A proline in a loop of an Actinomycetes ferredoxin anchors the site for this 82-residue helical minibinder, with a valine and a glutamate following it in the chain.

The target: MAKDCWRISVDTEVCIGSGVCVGIAPDHFQLVDGRSQPIEERVDEDELVRDAADNCPVEAISVHDGTGRKIAPDL

The starting binder: SAAVERARREVLAIIDRMIREVEPLVRRYRSDEPRRKLQQIREFVRRRPFASERQVEKELRRTNLAYFFIVPGFLERARANQ

A model of the two together, with the target as the first chain:
Amino acid sequence: MAKDCWRISVDTEVCIGSGVCVGIAPDHFQLVDGRSQPIEERVDEDELVRDAADNCPVEAISVHDGTGRKIAPDL
Amino acid sequence: SAAVERARREVLAIIDRMIREVEPLVRRYRSDEPRRKLQQIREFVRRRPFASERQVEKELRRTNLAYFFIVPGFLERARANQ
């Protein structure tokens, strides 16, 4: 069975550093040089991570589950 | 669709208002950071293929939330540099 970990990806070419992801999920995101970066790419399941991806105004964050299926953002 | 494009124009107009609202801050603190970030959201909205009015409405909610973080975050950093 795949692990119950999620994987966070941030497209640094798209990210604008609005602060939304850090504001929603401060334990999972940080701003580095004005751009969002996951603190750790592999994380335990946490709806705040999904919410951060779903609320990104430029859709720069994606989240995949342990099977590789994209779970956020929801289109 | 005409409904999607009308909704897109409405969101773009809201972002344009947000940009006007931050102009005094840009001048006061001599930094275009909040304007630049809002301009990047505006360009994303202009280019994104929206499949429905629901997707446009979702983008408006994202934009309003981003504005709420962009402006206070900028002020906090700008005031720390004084």

All structures and binding outcomes here are computed, not measured. The binder's second and third helices surround that proline, Pro57, and reach the target's loop from Ile16 to Gly19. Each variant is compared with the baseline, the best design so far.

After the F44V and E59R changes, does predicted binding go down?

Yes, it does. In the binder's second helix, Phe44 covers target Pro57, Val58 and Glu59, whereas valine reaches only Val58. On the third helix, binder Arg59 replaces a repulsion with a salt bridge to target Glu59, but binder Arg62 loses its own. Surface may thus be lost for little electrostatic gain.

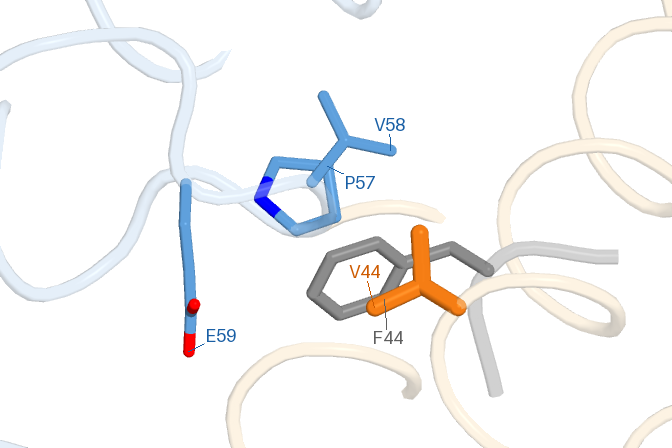
F44V beside target Pro57, Val58 and Glu59, with the old side chain gray, the new one orange and target residues blue. Throughout, dashed lines are the polar contacts of just the one model drawn; only those that persist from model to model count as bonds in the text.

Assuming a variant with R62L and I70L were built, would it beat the baseline?

Probably not; it is predicted to fall far short. On the binder's third helix, Leu62 still touches target Asn55 and Pro57, but lacks arginine's salt bridge to Glu59 and hydrogen bond to the Asp54 backbone. Binder Leu70 exchanges packing against target Ser18 for a backbone hydrogen bond. Either change could contribute.

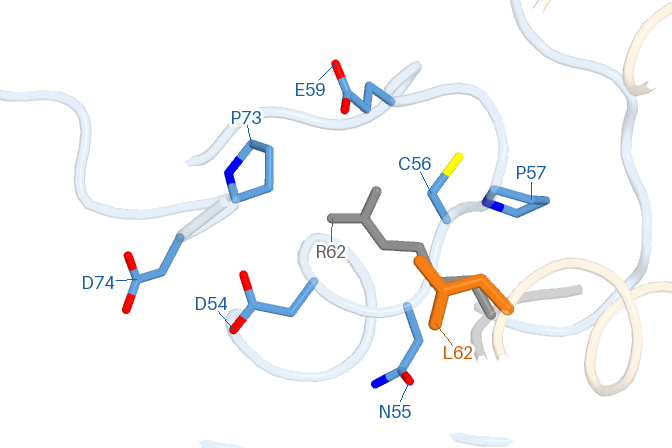
R62L among target Asp54, Asn55, Pro57 and Glu59.

Is F44K with I70R affinity-enhancing, affinity-reducing or neutral?

Strongly affinity-reducing, by prediction. Charged side chains replace the binder's nonpolar contacts with target Pro57, Val58 and Ser18. Burying charge there may be costly, but the binder cannot be placed reliably, so its new contacts are unknown.

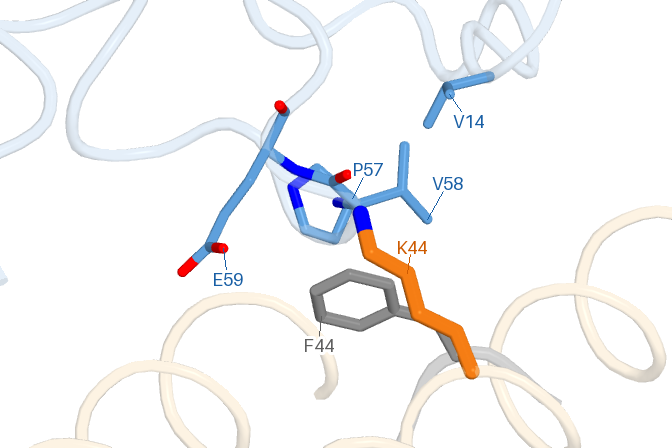
F44K laid onto the earlier pose, near target Pro57, Val58 and Glu59.

Does predicted binding drop after F44L and R48F?

Yes, sharply. The binder gives up both its ring over target Pro57 and the salt bridge from its loop residue Arg48 to target Glu59. No dependable arrangement emerges to show which matters more.

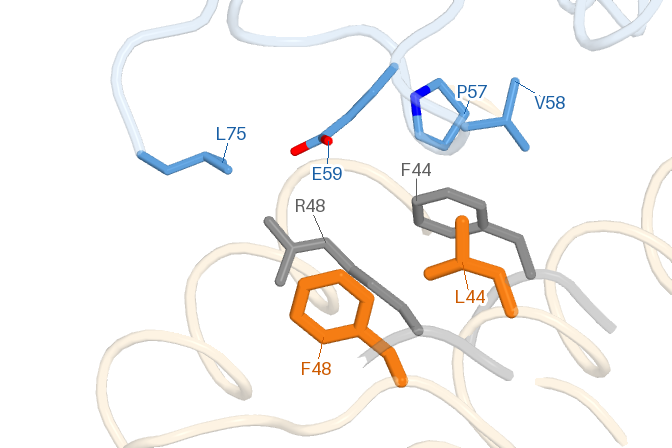
F44L and R48F with target Pro57, Val58, Glu59 and Leu75.

Would a binder carrying R54L and K58M outdo the baseline?

Probably not; it is expected to do much worse. In the baseline's third helix, Arg54 only grazes target Leu75, and Lys58 hydrogen-bonds to the backbone of target Asp74. The variant's placement is uncertain, and these modest contacts do not explain so large a drop.

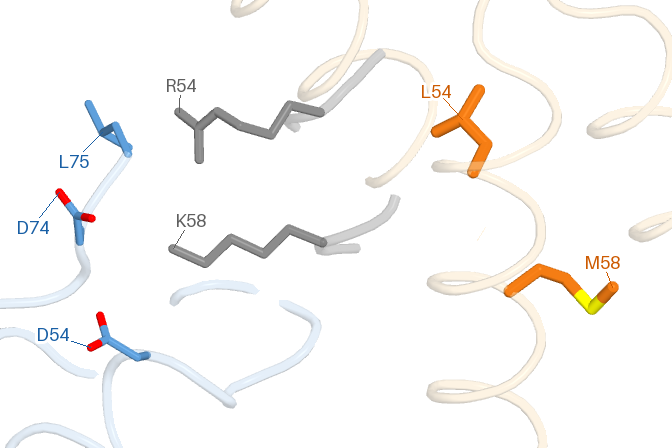
K58M and R54L laid onto the earlier pose, near target Asp54, Asp74 and Leu75.

How should A13G with F69M be classified?

As affinity-enhancing in the prediction, so both changes enter the baseline. Binder position 13, in the first helix, has no lasting target contact before or after. On the third helix, binder Met69 keeps phenylalanine's contacts with target Gly19 and Val20 but loses Gly23, while binder Lys37 gains target Ile16. A flexible side chain may settle more easily, though neither change is isolated.

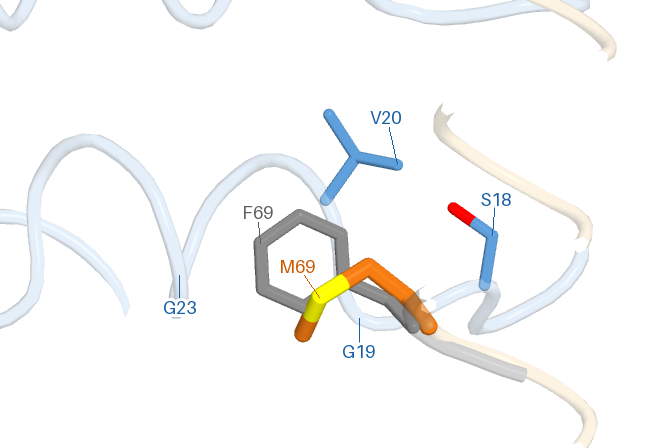
F69M against target Gly19, Val20 and Gly23.

With I19M and M69F, does modelled binding weaken?

Yes, it weakens. The binder's restored ring regains target Gly23, while binder position 19 makes no steady target contact either way. The contacts do not explain the loss; methionine might disturb the first helix's packing.

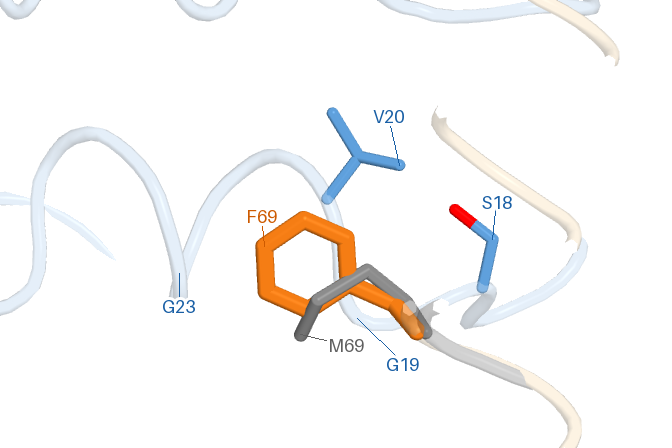
M69F beside target Ser18, Gly19, Val20 and Gly23.

If E59Q and M69F were made together, would they beat the baseline?

Most likely, yes, by prediction, and both are kept. Binder Glu59 sits close to the like charge of target Glu59; neutral glutamine removes that repulsion and hydrogen-bonds to the backbone of target Pro57. Binder Phe69 again reaches target Gly23. Since the previous variant also restores this ring, glutamine is the likelier source of the gain.

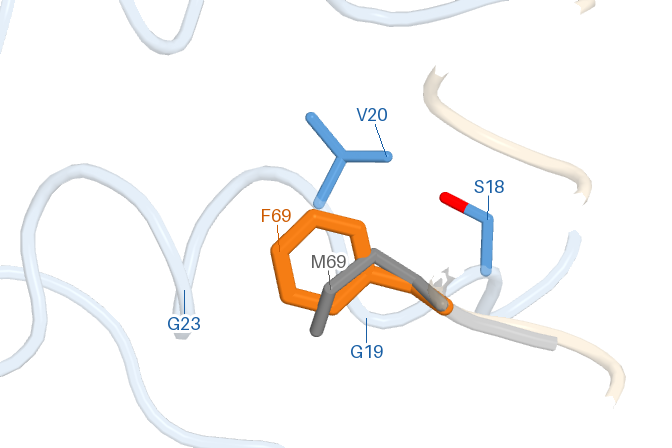
M69F facing target Gly19, Val20 and Gly23.

Do F44R and K58Y enhance affinity, reduce it or leave it alone?

They greatly reduce predicted affinity. Binder Arg44 forms a salt bridge with target Glu59 and a hydrogen bond to the Val58 backbone, but abandons the ring's packing against Pro57 and Val58. Binder Tyr58 trades target Asp74 for Asn55 and Leu75. The new polar bonds apparently cannot repay the lost nonpolar cover.

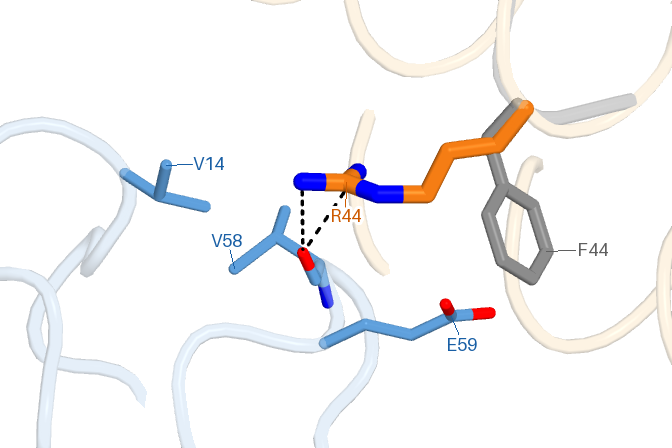
F44R near target Val14, Val58 and Glu59, with the old binder laid onto the new pose.

After Q59D and L65W, is binding expected to fall?

Yes, steeply. Binder Asp59 loses the hydrogen bond to target Pro57 and brings back a negative charge. Further along the third helix, binder Leu65 rests against target Val20 and Asn55, whereas the bulkier tryptophan meets Ile24 instead, perhaps because it cannot fit the same space.

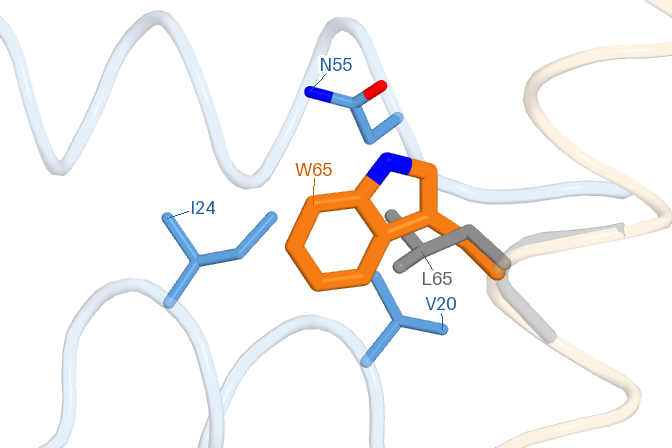
L65W with target Val20, Ile24 and Asn55.

Were K37Y and A66V built in, would the binder improve?

Probably not; predicted binding is far weaker. Binder Tyr37, in the second helix, keeps lysine's hydrogen bond to the backbone of target Gly17 and adds packing on Gly17 and Ser18. Binder Val66 touches target Pro57, as alanine does. Yet binder Phe44 loses target Pro57, and Phe69 loses target Gly19 and Val20, suggesting that added bulk displaces both rings.

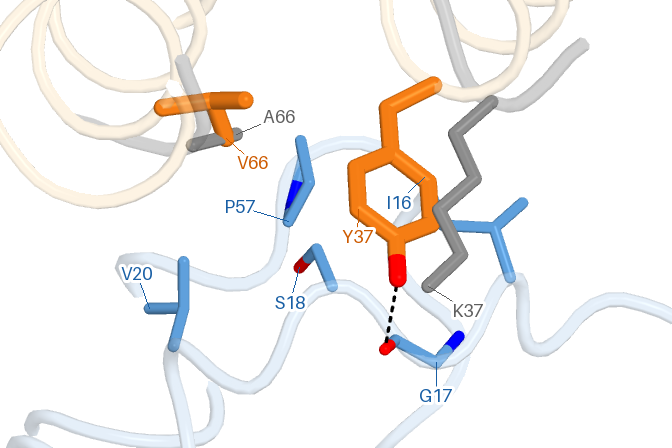
K37Y and A66V around target Ile16, Gly17, Ser18 and Pro57.

Which class fits K58L with N64H?

Affinity-enhancing, as computed, and this becomes the baseline. Binder Leu58 gives up the hydrogen bond to target Asp74 and lies against Leu75, a plausible hydrophobic gain. Binder position 64, on the same helix, holds no steady target contact either way, though histidine could help indirectly.

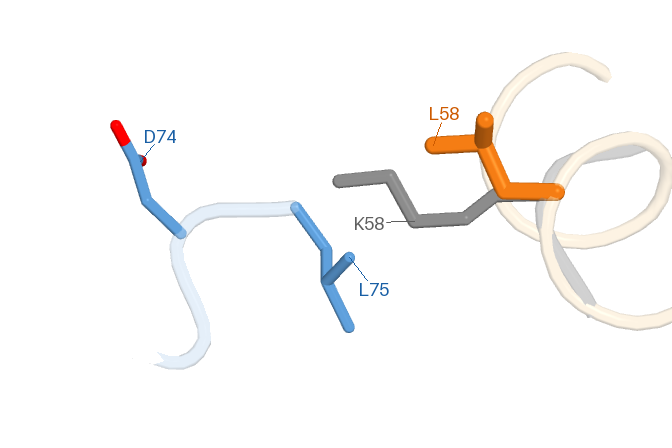
K58L next to target Asp74 and Leu75.

Do T63V and H64R lower predicted binding?

No, it stays about level, and the baseline stands. Neither of these third-helix binder positions engages the target steadily, before or after. Contacts gained elsewhere with target Pro57 and Leu75 bring no evident benefit.

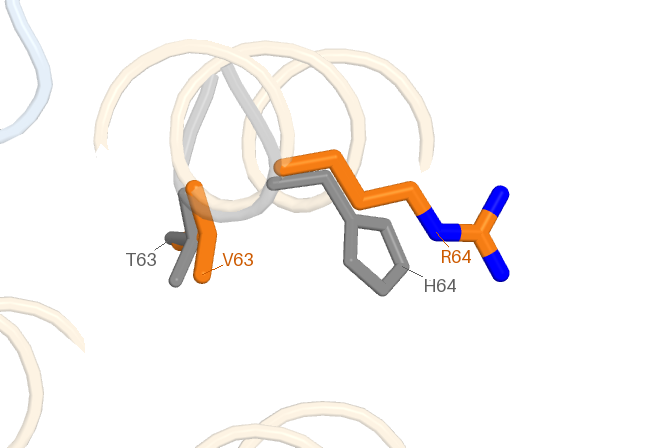
T63V and H64R, with no target residue close enough to draw.

Assuming V11L and F69M were combined, would they beat the baseline?

Probably not; the designs are predicted to be about even, so neither change is kept. Binder position 11, in the first helix, stays out of steady contact. Binder Met69 lets go of target Gly23 but holds Gly19 and Val20, suggesting that either hydrophobic side chain can serve.

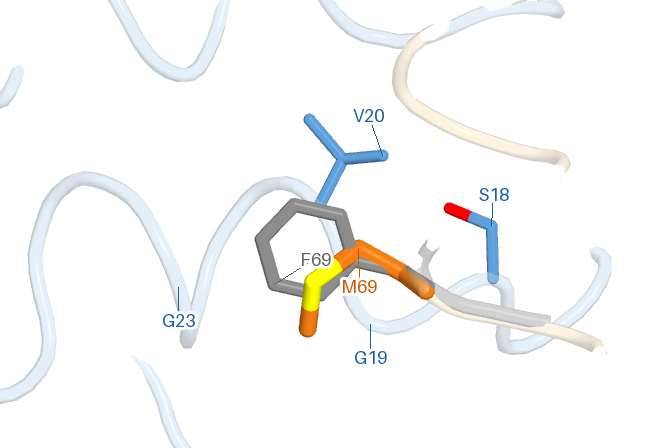
F69M alongside target Gly19, Val20 and Gly23.

Is K37M with F44L enhancing, reducing or neutral?

It reduces predicted affinity by a wide margin. Binder Met37 touches target Ile16 and Gly17 but cannot supply lysine's hydrogen bond. Binder Leu44 retains only target Val58, as valine does at this position, which again points to a need for the broad ring.

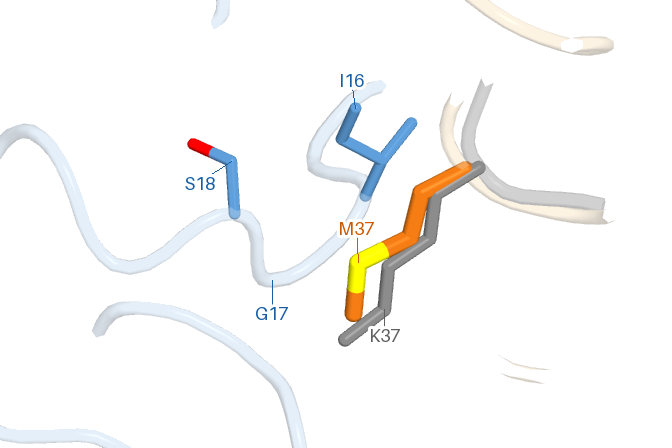
K37M by target Ile16, Gly17 and Ser18.

After R48E and F69Y, does computed binding go down?

Yes, it does. Binder Glu48 turns a salt bridge with target Glu59 into a meeting of like charges. Binder Tyr69 keeps phenylalanine's contacts, so the charge reversal is the likelier cause.

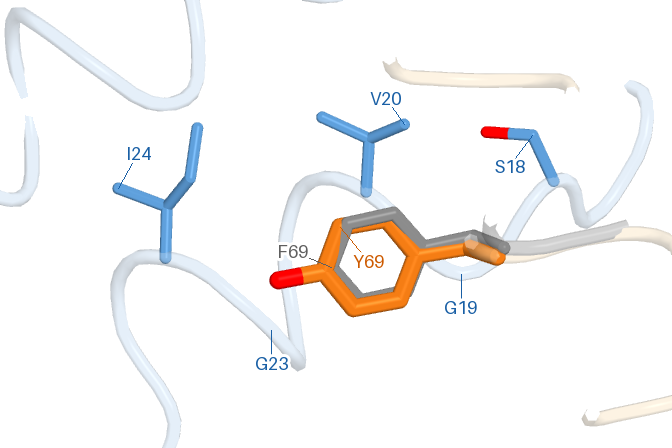
F69Y near target Gly19, Val20, Gly23 and Ile24.

The best design carries A13G, K58L, E59Q and N64H. It is predicted to bind far better than the start, with a confidently modelled interface.

Its sequence: SAAVERARREVLGIIDRMIREVEPLVRRYRSDEPRRKLQQIREFVRRRPFASERQVELQLRRTHLAYFFIVPGFLERARANQ

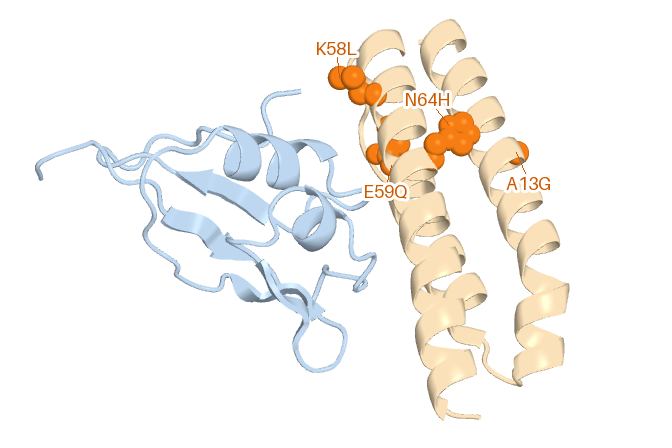
The whole final complex, target pale blue and binder pale orange, with side chains that differ from the start as orange spheres.

So what does this target want from a binder?

The predictions favor nonpolar cover for target Pro57, from binder Ile41, a small Ala66 and an aromatic Phe44. Every variant replacing that ring fares worse, though always alongside another change. Around target Glu59, they favor binder Arg48 and Arg62 for salt bridges, and a neutral hydrogen-bond donor at binder position 59.

They also favor binder Lys37 bonding to the target's Gly17 backbone, leucines at binder positions 58 and 65, and phenylalanine or methionine at 69 over target Gly19 and Val20. They argue against acidic side chains near target Glu59 and, more tentatively, against charge at binder positions 44 and 70 or extra bulk at 37, 65 and 66.